# Tuning an antibody against a bacterial ATP-dependent zinc protease

The starting design is an antibody Fv whose heavy and light variable domains sit together on a patch of strands and loops in a bacterial ATP-dependent zinc protease. The structures and binding changes described here are a computational model's predictions, not experimental observations.

Target (possibly one domain of the protein): MGKGESVRPTVGWREWVSLPDIGIDRIKGKIDTGARTSALHAVDLHQYFDEGVLRIRFRVYPVQRDSTSHLTCDAEVIDERSVKISAGVAEVRPVIRTNLCLGASCWPIDLTLTDRASMGFRLLLGRRALQRRVLVDPSRSFLSLDPTS

Starting design: VH: DVQLQESGPSLVKPSQTLSLTCSVTGDSVSKGAWSWIRKFPGNRLEYMGYVLTPRLAYYNPSLKSRISITRDTSKNQYYLDLNSVTTEDTATYYCANGALDYWGQGTLVTVSA VL: DIVLTQSPATLSVTPGNSVSLSCRASQSVLNRLHWYQQKSHESPRLLIKAATTLVSGIPSRFSGSGSGTDFTLSINSVETEDFGMYFCQQYEYFPLTFGGGTKLEIK

The predicted pose of the binder on its target:
């Protein structure tokens, strides 16, 4: 790579990614440039202390439209965010930090967890996760290497 | 070793705010969660809540909007504020770390007219 | 809230004898249960963490067993310094909750 050049891969508006620190080897993510913060659909959210560290245990269904296969995940809770879900109504969501692998690269992202159903996507990747990492082509899909080859 | 020490008034009048300070040595209040617990007459212990970050605190639903737990990392202290107290809030108040393995000595607070 | 029920409420024992204290949870707390000793005018002292792990510096005559909903604190050969209150505490669910305690007293 030359000095002063940015090598950012082009990705589609949706991609196959992995979240290896929480054991998700393959999940479909929507590239959501309209959102600042990323979100993961997760159920059975359960916060607890382990040796003074706030942790959260949760379940994820990484295969779209499949409610029979799930993963139990566990991560440190680093923050919480209030997210507006309708006019005058907000939901408080826990935040975890975990590595996202997209294409040939992995880097840490902040990820809100919500048990509200998400249309078509378990994972939404916001601007904070993607800034300075990728260029988005909204007309294309699945441009990056599938993590399960 | 971690040491915690409560300080504040021993007598508070009903309807006032009970305010306590926990001074911490041997660890930083910026790391991990920091808790308040109280023990009522008759030996009942109640977990009151914790503070983890300025945006992340937990409060026992039994205390709801009456409680606030905050921290000051520059002084290495964290605080309990309990609003609108009644005689039922008379208890010994303890600060403790998030793992609840280090406790302060406790301070008795009496709520009385 | 998770209710922890300790029994007996009071246990009278002659020094040198062994005792067992019971703590039952209203639902499973896995192994996330602590045992504390509290003597008069002192703060609680952690004895056993995670149901079975003896805390460093606590005498080996103390032991913990159980998981899920049923837990036991055992004291082999009780000494005079062991008299006082004993509390169990769960940390699987918020709010954290404590048992009502068992008073260990001299017979």
């Amino acid at each position: 790579m030359g000095k002063g050049e940015s090598v950012r891969p082009t990705v589609g508006w949706r991609e196959w990614v992995s979240l290896p620190d929480i054991g998700i080897d393959r999940i479909k993510g929507k590239i959501d440039t309209g959102a600042r913060t990323s979100a993961l659909h997760a159920v059975d959210l359960h916060q607890y202390f382990d040796e003074g560290v706030l942790r959260i245990r949760f379940r994820v269904y990484p295969v779209q439209r499949d409610s029979t296969s799930h993963l139990t995940c566990d991560a440190e809770v680093i923050d919480e965010r209030s997210v507006k879900i309708s006019a005058g109504v907000a939901e408080v969501r826990p935040v975890i930090r975990t590595n996202l692998c997209l294409g040939a690269s992995c880097w840490p992202i902040d990820l809100t967890l919500t048990d509200r159903a998400s249309m078509g996507f378990r994972l939404l990747l916001g601007r904070r996760a993607l800034q300075r990492r990728v260029l988005v082509d909204p007309s294309r899909s699945f441009l990056s290497l599938d993590p399960t080859s | 070793d971690v040491q915690l020490q409560e300080s504040g008034p021993s007598l508070v009048k009903p309807s006032q705010t009970l305010s306590l300070t926990c001074s911490v040595t041997g660890d930083s209040v910026s790391k991990g969660a920091w808790s308040w617990i109280r023990k009522f007459p008759g030996n009942r212990l109640e977990y009151m809540g914790y503070v983890l970050t300025p945006r992340l605190a937990y409060y026992n639903p039994s205390l709801k909007s009456r409680i606030s737990i905050t921290r000051d990392t520059s002084k290495n202290q964290y605080y309990l504020d309990l609003n609108s107290v009644t005689t039922e809030d008379t208890a010994t108040y303890y600060c403790a770390n998030g793992a609840l393995d280090y406790w302060g000595q406790g301070t008795l607070v009496t709520v009385s007219a | 809230d998770i209710v922890l029920t300790q029994s007996p409420a009071t246990l009278s024992v002659t020094p040198g004898n062994s005792v067992s204290l019971s703590c039952r949870a209203s639902q499973s707390v896995l192994n996330r249960l602590h045992w504390y000793q509290q003597k008069s005018h002192e703060s609680p002292r952690l004895l056993i963490k995670a149901a079975t792990t003896l805390v460093s510096g606590i005498p080996s005559r103390f032991s913990g067993s159980g998981s899920g909903t049923d837990f036991t604190l055992s004291i082999n050969s009780v000494e005079t310094e062991d008299f006082g209150m004993y509390f169990c505490q769960q940390y699987e669910y918020f709010p954290l909750t404590f048992g009502g305690g068992t008073k260990l007293e001299i017979k």

Binder residues carry H: for the heavy chain or L: for the light, and target residues have no prefix. Numbering is sequential along each chain and follows no antibody scheme.

H:Ala33, H:Tyr50, L:Tyr91 and L:Phe94 gather around the target's Phe49, while H:Tyr50, H:Leu52, H:Leu56 and L:Phe94 rest against Leu54. Salt bridges join H:Arg55 to Asp79, L:Lys49 to Glu51 and L:Glu92 to Arg57. Each trial is compared with the parent, the best design up to that point.

## 1. Do L:Leu30→Trp and L:Phe94→Met strengthen binding?

No, predicted binding gets weaker, and the parent stays. L:Leu30 only grazes Arg57, but L:Phe94, in CDR-L3, lies against Tyr48, Phe49 and Leu54. Methionine is also hydrophobic, yet may be a poor substitute for a flat ring among aromatic neighbours. The variant's placement is uncertain, so its contacts cannot tell us which change matters.

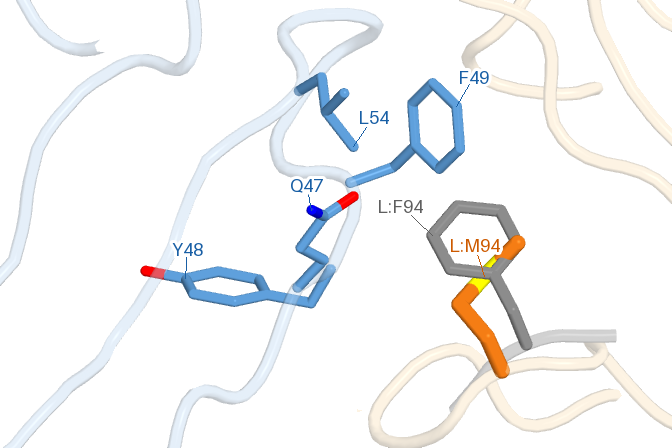
L:Phe94→Met beside Gln47, Tyr48, Phe49 and Leu54, with the old side chain gray, the new one orange and the target's residues blue. Only one of the repeated predictions is pictured each time, with dashes for its possible hydrogen bonds; only those that persist from model to model count as bonds in the text.

## 2. Do H:Thr53→Asp and L:Arg32→Leu affect binding?

They seem to: modelled binding weakens sharply, and both are dropped. In the parent, H:Thr53 brushes Ile78 and Asp79, so aspartate could bring two negative charges together. Leucine removes the like-charge pairing of L:Arg32 with Arg57, but also replaces a long side chain resting on Tyr48. With no reliable pose for the variant, these explanations remain guesses.

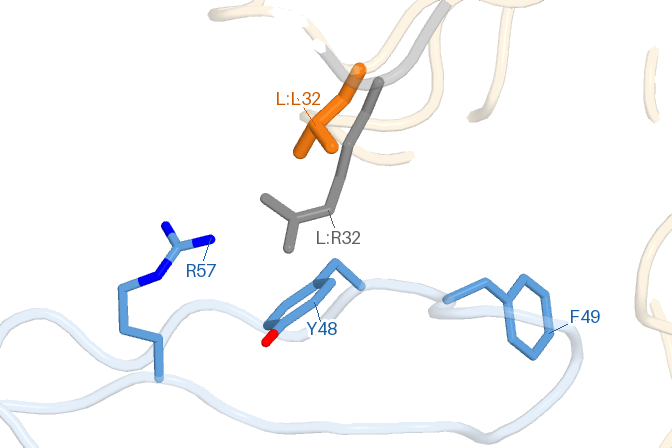
L:Arg32→Leu near Tyr48, Phe49 and Arg57, with the variant laid onto the parent's pose.

## 3. Would H:Gly98→Ile and H:Ala99→Pro be a step backward?

No, the prediction is more like standing still, and the parent is retained. In CDR-H3, isoleucine turns glycine's faint contact with Phe49 and Gly52 into real packing. Proline skims Gly52, where alanine skimmed both Glu51 and Gly52. There appears to be room for a side chain at H:98, though this pair draws no net benefit from it.

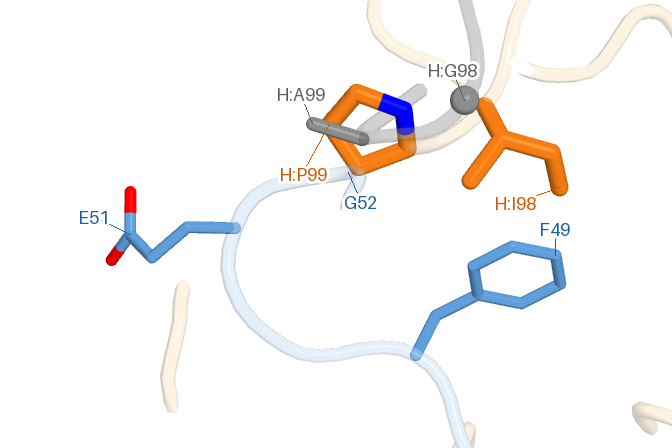
H:Gly98→Ile and H:Ala99→Pro beside Phe49, Glu51 and Gly52.

## 4. Do H:Tyr50→His and H:Arg55→Ser tighten binding?

No, binding is predicted to weaken, so neither is kept. Both sit in CDR-H2. Histidine offers a smaller, more polar ring where tyrosine covers Phe49 and Leu54, and serine cannot reproduce arginine's salt bridge to Asp79. Either loss could matter, but the model cannot place this variant with confidence.

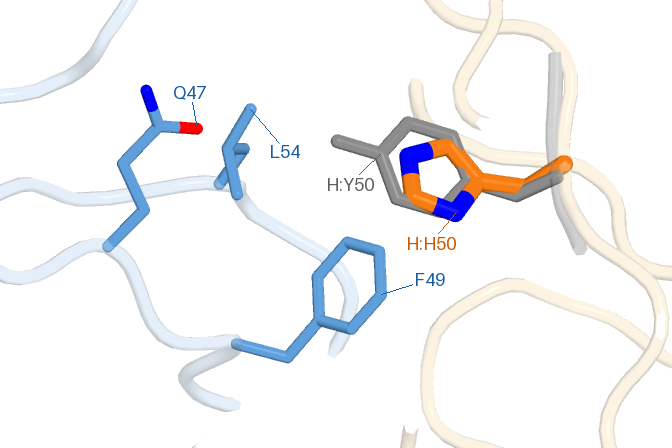
H:Tyr50→His near Gln47, Phe49 and Leu54.

## 5. Do H:Leu52→Ile and H:Thr53→Arg make a difference?

They seem to: computed binding weakens, and the parent stands. H:Leu52 leans on Leu54, and isoleucine branches closer to the backbone, which may alter that fit. Arginine at H:53 looks like a natural partner for nearby Asp79, but is much bulkier than threonine. No trustworthy pose emerges to show whether they meet.

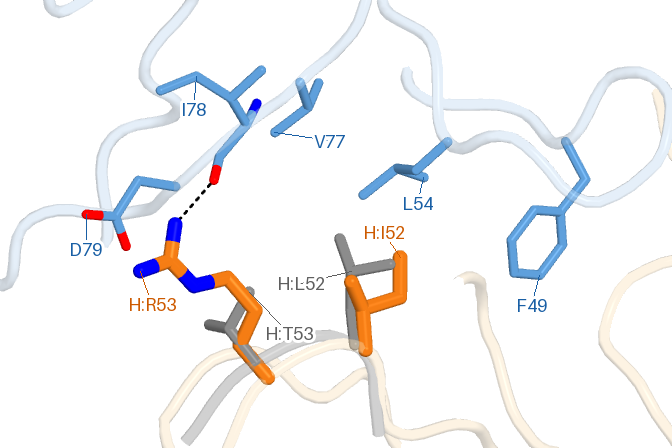
H:Leu52→Ile and H:Thr53→Arg near Phe49, Leu54, Val77, Ile78 and Asp79.

## 6. Would H:Gly98→Ala and L:Tyr91→Glu set the binder back?

No, they are a large predicted step forward, and this design becomes the parent. Alanine's methyl group settles against Phe49 and Gly52, which glycine hardly reached. L:Glu91 keeps tyrosine's contact with Phe49, and adds a backbone-to-backbone hydrogen bond with it and a hydrogen bond to the backbone of Glu51.

Elsewhere, L:Arg32 gains a salt bridge to Asp50 and H:Thr53 closes against Asp79, while L:Glu92 loses its packing against His46. The new bonds plausibly outweigh the cost of putting glutamate near the negative Asp50, although the two changes cannot be credited separately.

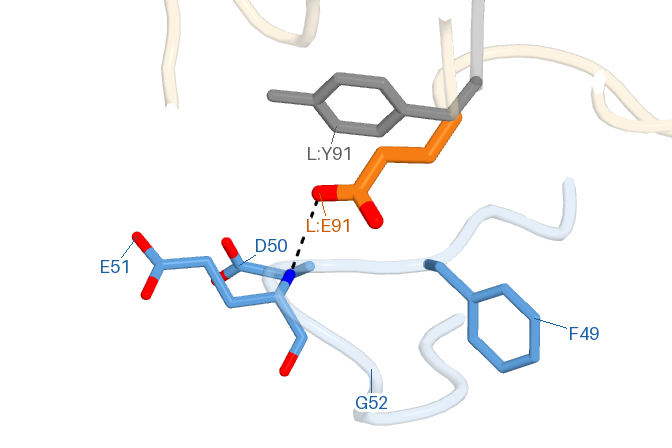
L:Tyr91→Glu beside Phe49, Asp50, Glu51 and Gly52.

## 7. Do H:Ser30→Thr and H:Leu52→Lys strengthen binding?

Yes, predicted binding strengthens, and both are carried forward. In the current parent, H:Leu52 makes only glancing contact with Leu54, Val77 and Ile78. Lysine rests against Ile78 and forms a salt bridge with Glu76, a good use of a greasy stem with a charged tip. Neither serine nor threonine at H:30 touches the target consistently, so lysine is the likelier contributor.

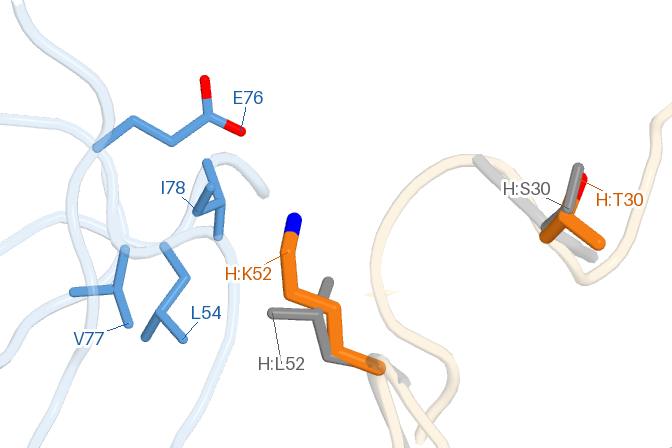
H:Leu52→Lys and H:Ser30→Thr, shown with Leu54, Glu76, Val77 and Ile78.

## 8. Do L:Lys49→Tyr and L:Phe94→Trp affect binding?

They seem to: modelled binding falls steeply, and both are discarded. L:Lys49 is a framework residue, yet it lies against Glu51 and makes a salt bridge that tyrosine cannot. L:Phe94 now touches Gln47, Tyr48, Phe49 and Leu54, a niche that may not suit tryptophan's larger ring. The variant's pose is too uncertain to check either idea.

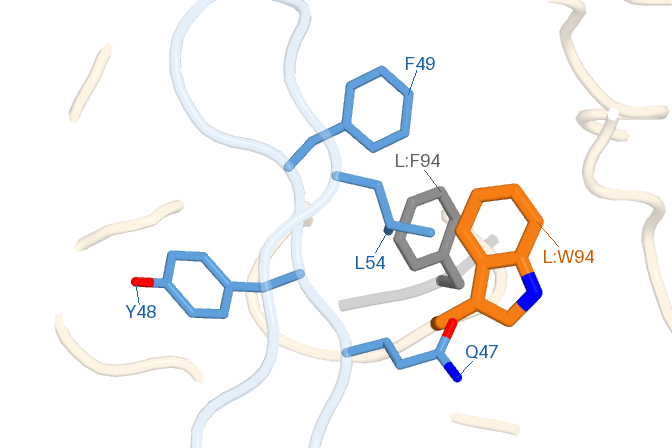
L:Phe94→Trp near Gln47, Tyr48, Phe49 and Leu54.

## 9. Would H:Ala98→Ser and L:Phe94→Tyr be a step backward?

Yes, predicted binding worsens greatly, and the parent stays. Each change adds just a hydroxyl. Serine keeps alanine's contacts and gains a hydrogen bond to the backbone of Gly52. Tyrosine holds on to Tyr48 and Phe49 but loses Gln47 and Leu54.

Across the interface, H:Leu56 picks up Val77 and Ile78, while H:Lys52 leaves Ile78 and H:Thr53 loses a hydrogen bond to Asp79. Together with the methionine and tryptophan variants, this suggests that phenylalanine fits L:94 particularly well, though each replacement came with a second change.

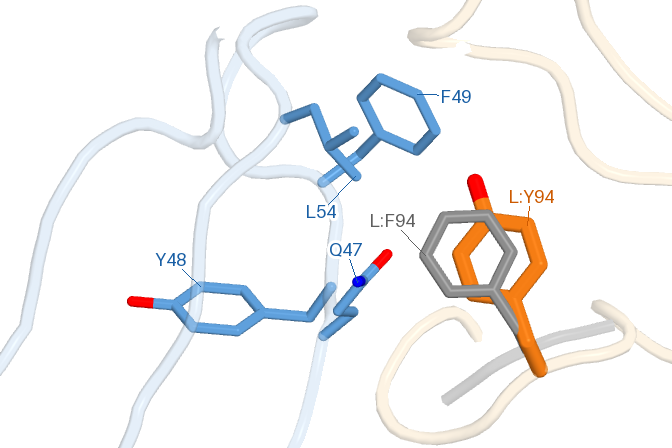
L:Phe94→Tyr beside Gln47, Tyr48, Phe49 and Leu54.

## 10. Do H:Tyr50→Glu and H:Leu56→Met improve binding?

No, computed binding gets much weaker, so both are rejected. Glutamate still touches Phe49 but gives up Leu54, and it brings a charge to a hydrophobic spot. Methionine keeps Asp79 but trades Leu54 and Glu80 for Val77 and Ile78.

H:Tyr58 steps in against Phe49 and Leu54 and hydrogen-bonds to Glu80. That apparently fails to compensate, as H:Ala33 loses Phe49, H:Lys52 loses Ile78 and H:Thr53 loses its hydrogen bond to Asp79.

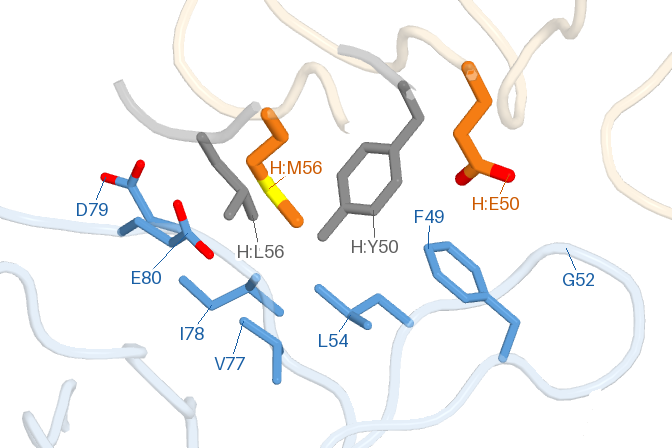
H:Leu56→Met and H:Tyr50→Glu with Phe49, Gly52, Leu54 and Val77 through Glu80.

## 11. Do H:Arg55→Asn and L:Leu30→Tyr alter binding?

They seem to: predicted binding weakens markedly, and the parent is unchanged. H:Arg55, despite lying near Arg81, forms a salt bridge with Asp79 and a hydrogen bond to the backbone of Glu80. The short, neutral asparagine only brushes that acidic pair. Tyrosine at L:30 finds no lasting contact, where leucine grazed Arg57.

Some new packing appears, but H:Lys52 loses Glu76 and Ile78, and the H:Thr53 hydrogen bond goes too. Arginine may help hold the whole CDR-H2 loop in position.

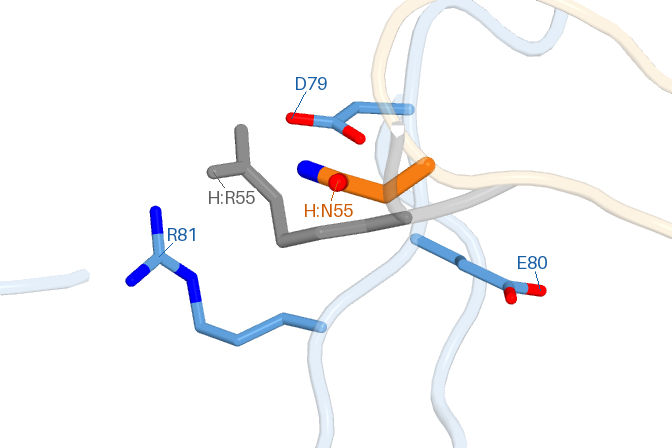
H:Arg55→Asn near Asp79, Glu80 and Arg81.

## 12. Would H:Tyr50→Phe and H:Leu100→His cost the binder ground?

No, the model predicts a step forward, and the pair joins the parent. Phenylalanine covers Phe49 and Leu54 just as tyrosine does, and H:100 has no stable target contact as either leucine or histidine. The contacts therefore do not explain the gain. Shedding a hydroxyl may suit this hydrophobic patch, but an indirect effect of histidine is also possible.

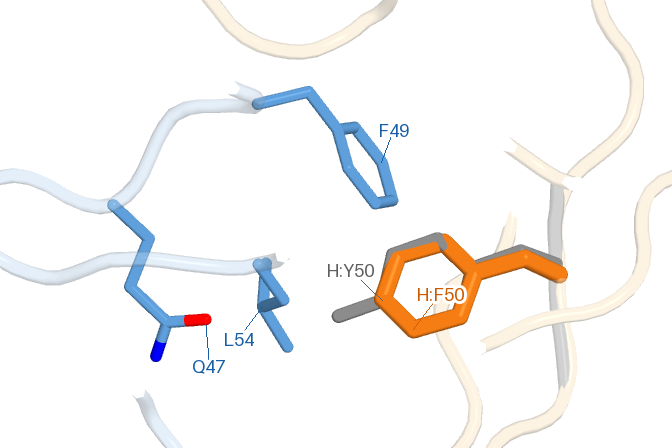
H:Tyr50→Phe beside Gln47, Phe49 and Leu54.

## 13. Do H:Arg55→Lys and H:Leu56→Val strengthen binding?

No, modelled binding gets weaker, and neither is kept. Lysine preserves the positive charge but loses the salt bridge, making only slight contact with Asp79 and Glu80. The shorter valine keeps leucine's contacts with that pair but misses Leu54. H:Lys52 picks up Leu54, while H:Thr53 lets go of Asp79. Charge alone seems insufficient at H:55, where arginine's reach and broad hydrogen-bonding tip may count.

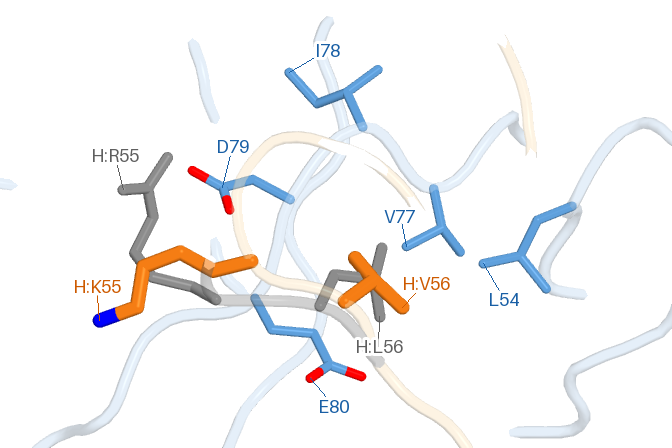
H:Leu56→Val and H:Arg55→Lys with Leu54 and Val77 through Glu80.

## 14. Do L:Leu30→Val and L:Tyr93→Arg affect binding?

They seem to: predicted binding weakens, and the parent remains. Valine loses leucine's faint touch on Arg57. Arginine rests against His46 as tyrosine did, and adds a hydrogen bond to it. However, L:Glu92 loses a hydrogen bond to that same histidine, and the salt bridge from L:Arg32 to Asp50 disappears. The new bond seems to come at its neighbours' expense.

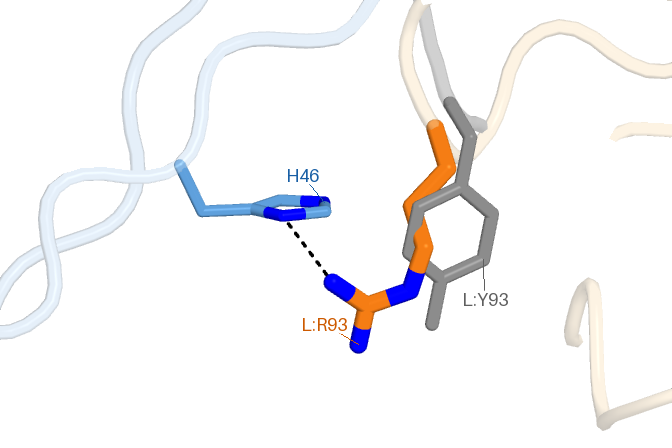
L:Tyr93→Arg beside His46.

## 15. Would H:Phe50→Pro and H:Leu56→Thr be a step backward?

Yes, computed binding worsens severely, and both are dropped. Proline keeps Phe49 but loses Leu54, and threonine swaps leucine's packing against Leu54, Asp79 and Glu80 for a hydrogen bond to Glu80. H:Tyr58 again moves onto Phe49 and Leu54, while H:Lys52 loses Glu76 and Ile78 and H:Thr53 loses its hydrogen bond. As in trial 10, withdrawing both side chains from Leu54 appears to unsettle the heavy chain's grip.

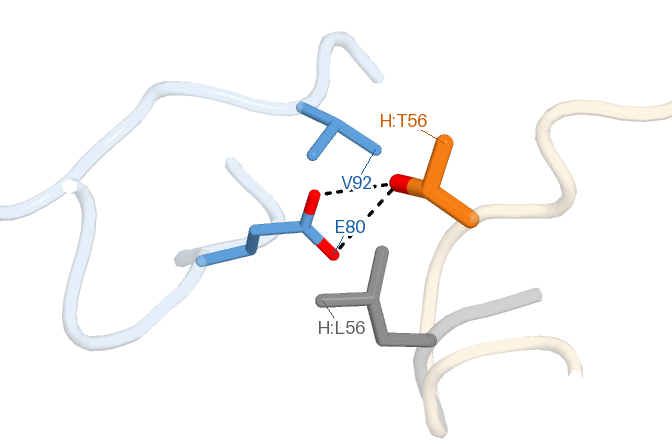
H:Leu56→Thr with Glu80 and Val92, the parent laid onto the variant's pose.

## 16. Do H:Phe50→Tyr and H:Ala99→Ile strengthen binding?

No, predicted binding gets weaker, so the parent is kept. Tyrosine touches Phe49 and Leu54 as phenylalanine does, and isoleucine presses against Glu51, which alanine only skimmed along with Gly52. H:Lys52 trades its contact with Ile78 for a hydrogen bond to the backbone of Val77. The result agrees with a preference for phenylalanine at H:50, but placing a bulky hydrophobic group against charged Glu51 could also be responsible.

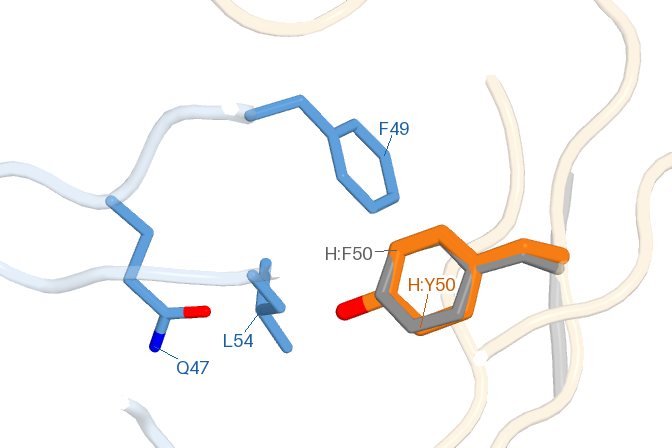
H:Phe50→Tyr beside Gln47, Phe49 and Leu54.

## The final design

The best design comes from trial 12. It carries H:Ser30→Thr, H:Tyr50→Phe, H:Leu52→Lys, H:Gly98→Ala, H:Leu100→His and L:Tyr91→Glu. Its predicted binding is far better than the starting design's, and its interface is modelled with confidence.

Final design: VH: DVQLQESGPSLVKPSQTLSLTCSVTGDSVTKGAWSWIRKFPGNRLEYMGFVKTPRLAYYNPSLKSRISITRDTSKNQYYLDLNSVTTEDTATYYCANAAHDYWGQGTLVTVSA VL: DIVLTQSPATLSVTPGNSVSLSCRASQSVLNRLHWYQQKSHESPRLLIKAATTLVSGIPSRFSGSGSGTDFTLSINSVETEDFGMYFCQQEEYFPLTFGGGTKLEIK

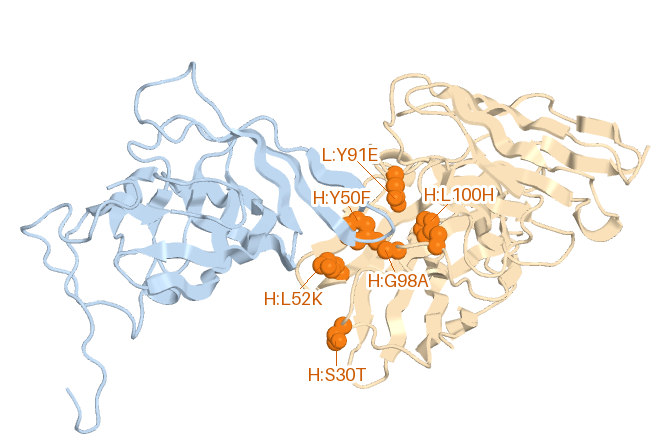
The whole final complex, with the target pale blue, the binder pale orange and side chains that differ from the start as orange spheres.

## What this target wants from a binder

Because the changes came in pairs, preferences at single positions are inferences. The predictions favor a hydrophobic centre around Phe49 and Leu54, with phenylalanine at H:50 and L:94, leucine at H:56, and small alanines at H:33 and H:98. L:Leu96 also touches Phe49, and glutamate at L:91 links to the target's backbone alongside.

Around that centre, they favor long, positive side chains facing the target's acids: H:Lys52 to Glu76, H:Arg55 to Asp79, L:Arg32 to Asp50 and L:Lys49 to Glu51. H:Thr53 adds a hydrogen bond to Asp79, while L:Glu92 and L:Tyr93 hold His46, with the glutamate also pairing with Arg57.

The predictions argue against replacing L:Phe94, even with another aromatic, putting polar or non-aromatic residues at H:50, pulling H:56 away from Leu54, or giving up H:Arg55, even for lysine. They also discourage chasing a new hydrogen bond when it costs the packing and salt bridges already in place.